Student: We have a nanobody and its target, a DUF234 domain-containing protein from a Methanophagales archaeon.

Target: MPDDFRACRNHPKNNAFIGLAFEEIAAEFLRNNYRVGKWWHKDTEIDLVGVRKGEVAFFEVKWRDMGYGDAIKVLQRLEEKAEAVELKGKRSYGVIARKIEGKEKLRDYPVYDLSNLSERNHKISRD

Starting nanobody: QVKLEESGGGSVQTGGSLRLTCAASGRTFSRLTMGWFRQAPGKEREFVSGINWNGHLTGYADSVKGRFTISRDNAKNTVDLQMNSLKPEDTAIYYCAAGERSLLLDREGKYDYWGQGTQVTVSS

The predicted pose of the binder on its target:
């Protein structure tokens, strides 16, 4: 039987495709500062993990608008998930979304949205 | 380093109120997540309440929600626990705890610094 190339054709879903593209854009943004990969273990995953000397930075990537409270919930869940990660270093937790309201209240955490992602050579400070 | 000292403990009747205060010494109080834990005789230490470094996130154990209120004063380097409608089940040693930059307020392992504890006794 010839291969079933019609059954193998991929039809990207609109929201899933946009989310994957946004995650890759977020990964490229982070690569200015980190060596970037994805972490996954069993039924738990973290969208992006950035490593540089002495630091492990965890990020969730969401193609949606969120307020301060939503961002806090995302950061709390991210910190909880990261307990399973065995990488050494000072840990930080951040979120990258389409738009984030209330970023001033989150300034101790790396929070970014589209307004940040176009910034050339963005440097992510250490604490 | 951070040193924590609790005060305000004592004995009250059921239905009474107490206000616990935890005084922190150290230059980094404004970066600390603060928590209250308690341990009754013969029981494991349990989470009571927590507050993040800027005061915008608070948490409470289900058993105290609506009766206890946590607050912080970064100018005085203190965190308070106002305890209202006290019950005999609230009798315990209450410990103040501090940890850096955690949003997981109820996770005992996130707290690196602990006070000596203050006794709260609620009688029938």
């Amino acid at each position: 039987m010839p291969d079933d190339f019609r059954a193998c054709r991929n039809h990207p879903k609109n929201n899933a495709f946009i989310g994957l593209a946004f995650e890759e854009i977020a990964a490229e943004f982070l690569r200015n500062n980190y060596r970037v990969g994805k972490w996954w273990h069993k039924d738990t995953e973290i969208d992006l993990v950035g490593v540089r000397k002495g630091e492990v930075a965890f990020f969730e990537v969401k193609w949606r608008d969120m307020g301060y409270g939503d961002a806090i919930k995302v950061l709390q869940r991210l910190e909880e998930k990261a307990e399973a990660v065995e990488l050494k270093g000072k840990r930080s937790y951040g979120v990258i979304a389409r738009k984030i309201e209330g970023k001033e209240k989150l300034r101790d955490y790396p929070v970014y949205d589209l307004s940040n992602l176009s910034e050339r050579n963005h440097k992510i400070s250490r604490d | 380093q951070v040193k924590l000292e609790e005060s305000g403990g004592g004995s009250v009747q059921t239905g009474g109120s107490l206000r616990l205060t935890c005084a922190a010494s150290g230059r980094t109080f404004s970066r600390l997540t603060m928590g209250w834990f308690r341990q009754a005789p013969g029981k494991e230490r349990e989470f009571v309440s927590g507050i993040n470094w800027n005061g915008h996130l608070t948490g409470y154990a289900d058993s105290v929600k609506g009766r206890f209120t946590i607050s912080r004063d970064n100018a005085k380097n203190t965190v308070d626990l106002q305890m209202n409608s006290l019950k005999p089940e609230d009798t315990a040693i209450y410990y103040c705890a501090a940890g850096e930059r955690s949003l997981l307020l109820d996770r005992e392992g996130k707290y690196d610094y602990w006070g000596q504890g203050t006794q709260v006794t609620v009688s029938s």

How do they sit together?

Tutor: Numbering each chain sequentially, the binder's CDR3 lies along a target helix. Its L103 and L104 pack there, while its S102, R107 and K110 meet the target's acidic E79, E80 and E83. From CDR2, L57 touches the target's I72, and W53 reaches the target's loop residues D108 and Y109. Every structure and outcome here comes from computation rather than measurement.

Student: Would S102V in the binder be a predicted gain or loss for binding?

Tutor: A loss. This CDR3 serine hydrogen-bonds to the target's E79, which valine only grazes. The binder's L104 gains a backbone bond to E79, but its L103 slips off the target's I72 and Q76. The hydroxyl probably helps seat the loop, and the start remains our reference, the best design so far.

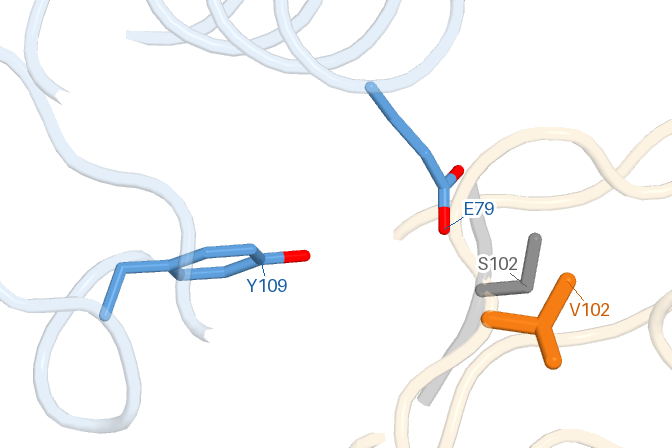
S102V beside the target's E79 and Y109, with the old side chain gray, the new one orange and target residues blue. In every panel, a dashed line is a polar contact in that particular model; the text follows the consensus of the predictions, so the two can differ.

Student: Does G109E in CDR3 leave the target bound more firmly in the prediction?

Tutor: No, about as firmly. The glycine has no steady contact, and glutamate brings a like charge near the target's E83, while the binder's K110 stops packing on E79. Any repulsion seems tolerable, but the replacement isn't kept.

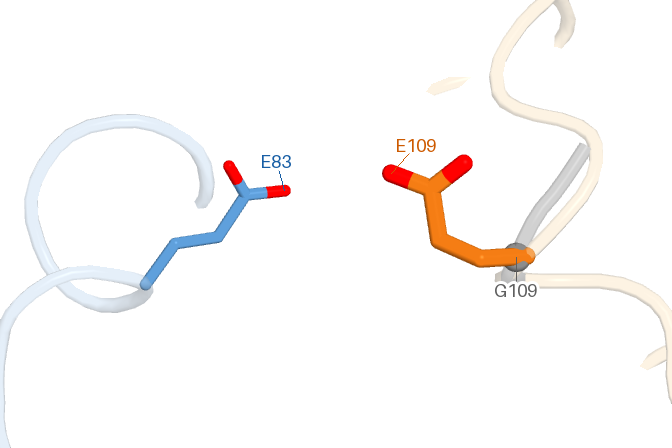
G109E with the target's E83.

Student: After R31K, H56F and R107F together, is the binder expected to attach better?

Tutor: No, far less well, with no reliable pose. In the reference, CDR1's R31 grazes the target's D127, CDR2's H56 rests on its K105, and CDR3's R107 forms salt bridges with its E80 and E83. Phenylalanine cannot make those bridges, a plausible cost, though three simultaneous replacements prevent assigning blame.

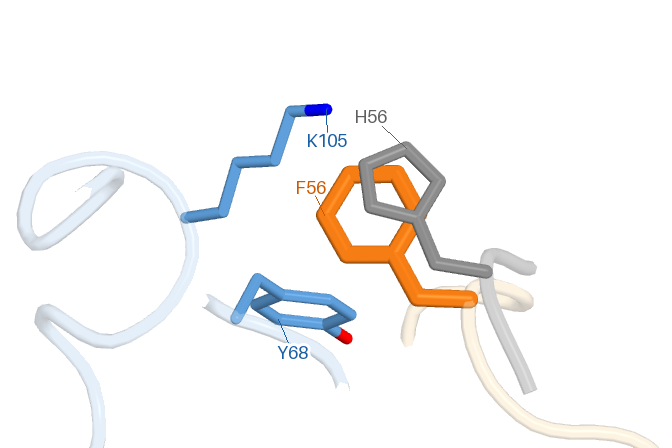
H56F with the target's Y68 and K105.

Student: Would the binder's S102N be a modelled gain or loss?

Tutor: A large loss. Asparagine is polar, yet it fails to keep serine's hydrogen bond to the target's E79, and the binder's L103 loses the target's I72. Taken with valine, this suggests that the position needs serine's small size and reach, beyond mere polarity.

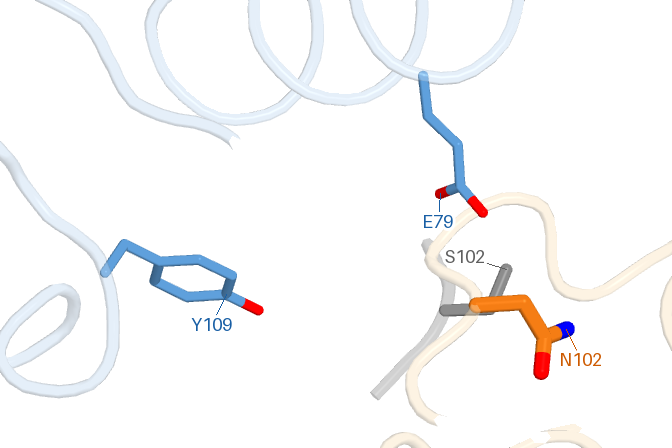
S102N with the target's E79 and Y109.

Student: I'm curious whether S102V, L103T and R107G in CDR3 give a firmer predicted hold.

Tutor: No, a much weaker one, and the model finds no convincing placement. Together they remove the hydroxyl that bonds to the target's E79, shorten the side chain lying against I72, L75, Q76 and Y109, and delete the charge facing E80 and E83. Only S102V is already known to score poorly alone.

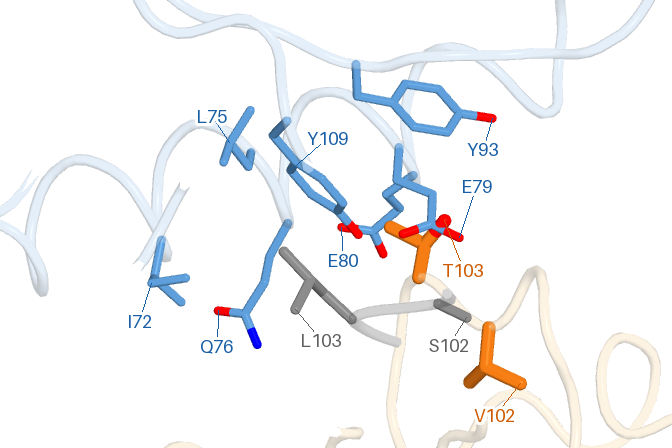
L103T and S102V laid onto the earlier design's pose, with target residues including I72, L75, Q76, E79 and Y109.

Student: With L57I, R101K and L103F, does the computed attachment improve?

Tutor: No, it stays about the same, so the reference stands. The binder's I57 keeps the target's I72 and adds Y109. Its F103 loses I72 but retains the other packing and the backbone bonds to Q76 and E79. Its K101 gives up arginine's contacts with D108 and D127, while its N52 gains a bond to Y109. Other hydrophobic residues seem acceptable at 57 and 103, though gains and losses may cancel.

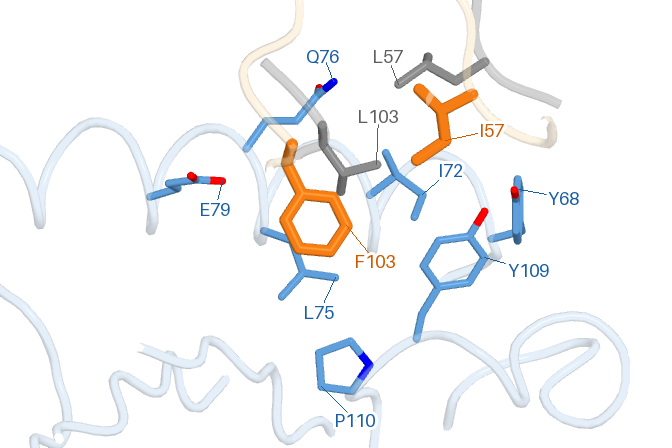
L103F and L57I with target residues including Y68, I72, L75, Q76 and Y109.

Student: Is S30D in CDR1 a gain or a loss in the prediction?

Tutor: Neither one. Serine and aspartate both lack a steady target contact in this pose, so the added charge apparently has nothing to act on. The reference is unchanged.

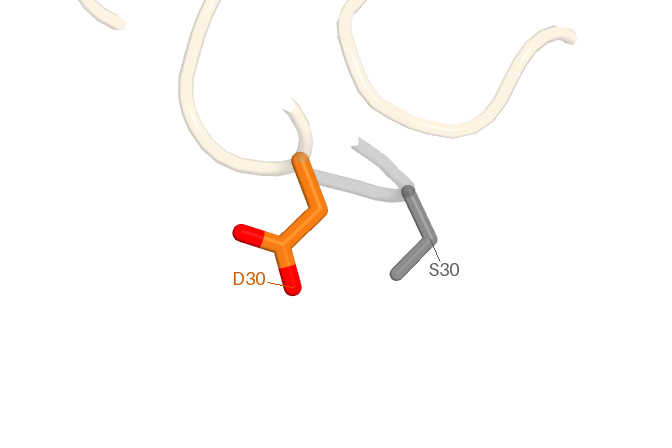
S30D, with no target residue near enough to draw.

Student: Is the target expected to be held more firmly with the binder's L103D?

Tutor: No, far less firmly, and no dependable pose emerges. Leucine nestles among the target's I72, L75, Q76 and Y109. Aspartate would bury a charge in that largely nonpolar patch, close to the acidic E79, which probably explains the result.

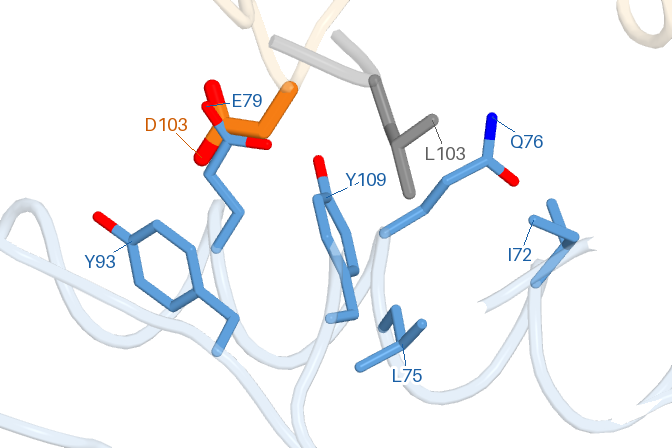
L103D laid onto the earlier design's pose, with target residues including I72, L75, Q76, E79 and Y109.

Student: After S30D, N54G and H56V, does the modelled binder attach better?

Tutor: Yes, it attaches better, and this variant becomes the reference. In CDR2, positions 54 and 56 leave the target's K105 for its Y68, which valine packs against and glycine brushes. The binder's L57 adds Q76 and its L104 trades Q76 for E83, while its W53 loses the bond to D108.

D30 still has no steady partner and changes little alone, so I suspect the CDR2 pair, perhaps because smaller residues fit around the tyrosine ring. Neither is tested separately.

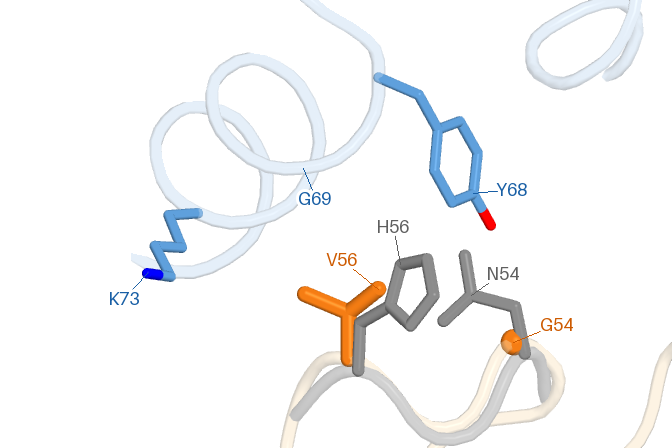
H56V and N54G with the target's Y68, G69 and K73, the old binder laid onto the new pose.

Student: Would R101M in CDR3 be a computed gain or loss?

Tutor: A loss. In this reference, arginine only skims the target's E79 and Y109. Methionine skims those and D108, and the pose shifts. A positive charge may suit these acidic surroundings, but such light contacts don't settle the cause.

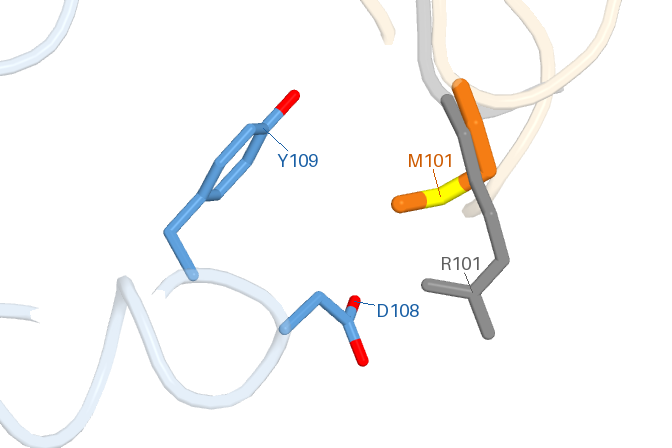
R101M with the target's D108 and Y109.

Student: Does W53Q in CDR2 make the predicted grip firmer?

Tutor: Yes, firmer, and it is carried forward. Tryptophan packs on the target's Y109, whereas glutamine hydrogen-bonds to it, and the binder's R101 gains a backbone bond to the same tyrosine. A slimmer, polar side chain seems to let both loops engage it.

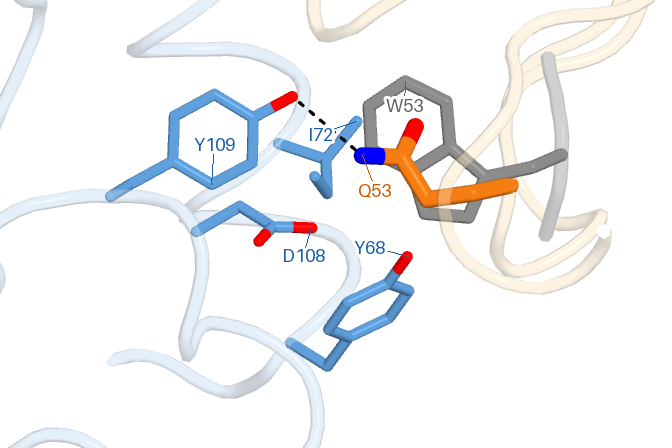
W53Q with the target's Y68, I72, D108 and Y109.

Student: Could you say whether the binder's L57F is expected to improve attachment?

Tutor: No, it attaches far less well. Phenylalanine touches the target's I72 and Q76 just as leucine does, but contacts elsewhere rearrange. The binder's R31 loses a salt bridge it now makes with D108, and its R101 loses the bond to Y109, although its R107 gains a bridge to E80. The bulky ring may nudge the binder away from the target's loop.

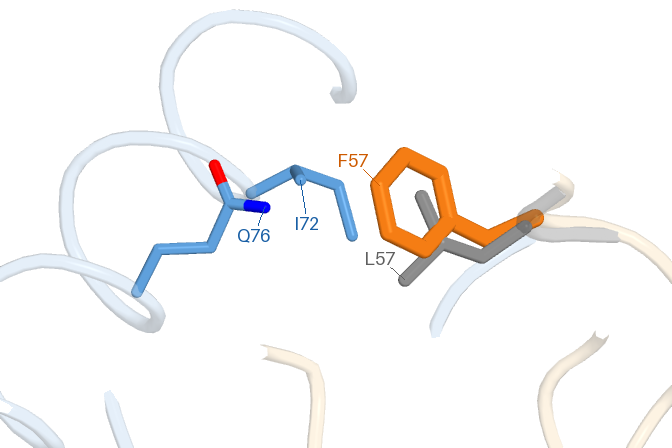
L57F with the target's I72 and Q76, the old binder laid onto the new pose.

Student: Are D30E, L57T and S102R in the binder a predicted gain or loss?

Tutor: A large loss. By now the binder's D30 has a salt bridge to the target's R107, which glutamate fails to keep. Threonine swaps packing on the target's I72 and Q76 for a hydrogen bond to Y68. Arginine, despite its opposite charge, loses serine's bond to E79. The binder's R31 and R101 also lose their bonds to the target's loop. Any of the three replacements could contribute.

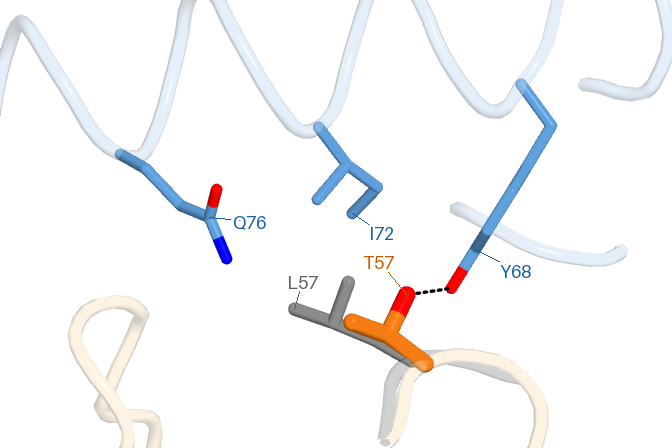
L57T with the target's Y68, I72 and Q76, the old binder laid onto the new pose.

Student: Does L104K in CDR3 leave the target more firmly bound in the model?

Tutor: No, much less firmly, without a trustworthy pose. Leucine lies against the target's E79, E80 and E83, so lysine might look like a natural partner. But leucine probably covers the nonpolar stems of those glutamates, a snug fit that a flexible, charged chain may not reproduce.

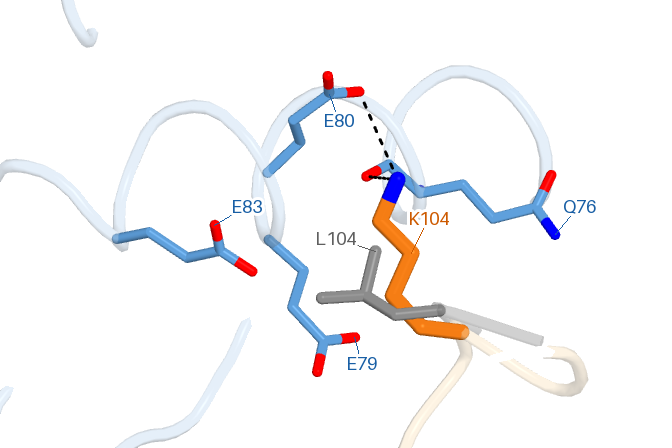
L104K with the target's Q76, E79, E80 and E83.

Student: After T33V in CDR1, is the binder predicted to attach better?

Tutor: Yes, better, giving a new reference. Neither threonine nor valine steadily touches the target, and the binder's K110 even loses its salt bridge to E79, so the contacts don't explain this. Exchanging a hydroxyl for a methyl might help the binder's own loops pack.

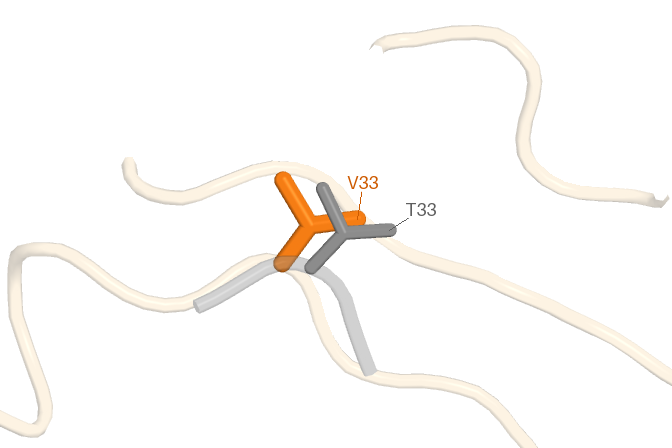
T33V, with no target residue within drawing range.

Student: On this reference, would the binder's L57F be a computed gain or loss?

Tutor: A large loss. The ring keeps the target's I72 but loses Q76. The binder's R107 and K110 gain salt bridges to the helix, while its D30 and R31 lose theirs to the target's R107 and D108. In both backgrounds, then, extra bulk here seems to cost contact with the target's loop.

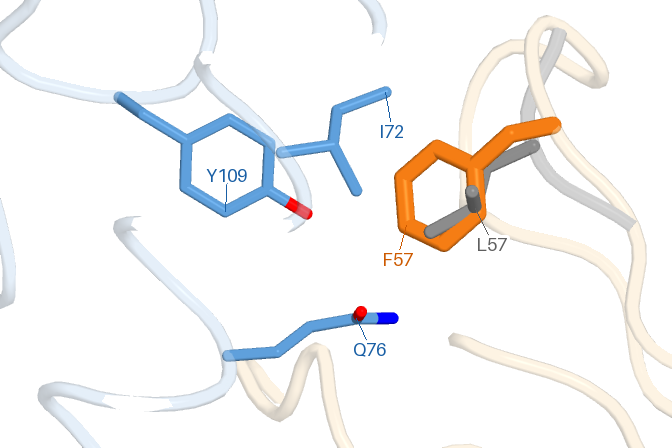
L57F with the target's I72, Q76 and Y109, the old binder laid onto the new pose.

Student: Which design is best overall?

Tutor: The one carrying S30D, T33V, W53Q, N54G and H56V. Its predicted binding is far better than the start's, and its interface is modelled with confidence.

Final nanobody: QVKLEESGGGSVQTGGSLRLTCAASGRTFDRLVMGWFRQAPGKEREFVSGINQGGVLTGYADSVKGRFTISRDNAKNTVDLQMNSLKPEDTAIYYCAAGERSLLLDREGKYDYWGQGTQVTVSS

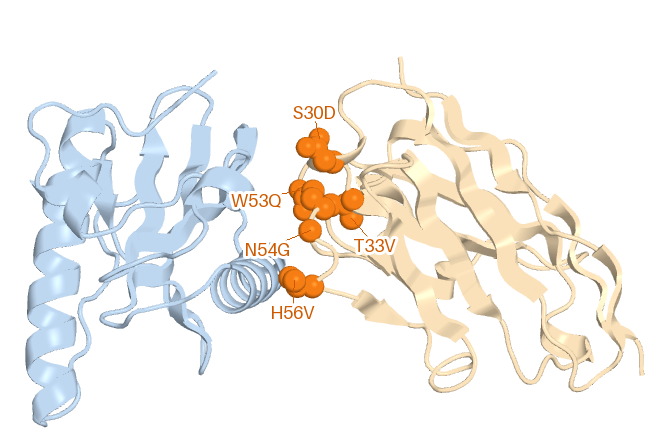
The whole final complex, with the target pale blue, the binder pale orange and side chains that differ from the start as orange spheres.

Student: So what does this target want from a binder?

Tutor: The predictions favor a hydrophobic core with well-placed polar contacts around it. In CDR3, that means a large nonpolar residue at 103 against the target's I72, L75, Q76 and Y109, leucine at 104 across its glutamates, and serine at 102 bonding to E79. The binder's arginines at 101 and 107 seem worth keeping, the latter paired with E83.

In CDR2, they favor a medium aliphatic residue at 57 on the target's I72, glutamine at 53 for Y109, and the small pair G54 and V56 beside Y68. In CDR1, D30 and R31 complement the target's R107 and D108, and valine is preferred at 33 for unclear reasons.

They argue against aspartate at binder position 103, lysine at 104, phenylalanine at 57, methionine at 101 and larger residues at 102. Even on this acidic helix, adding positive charge appears to be no substitute for fit.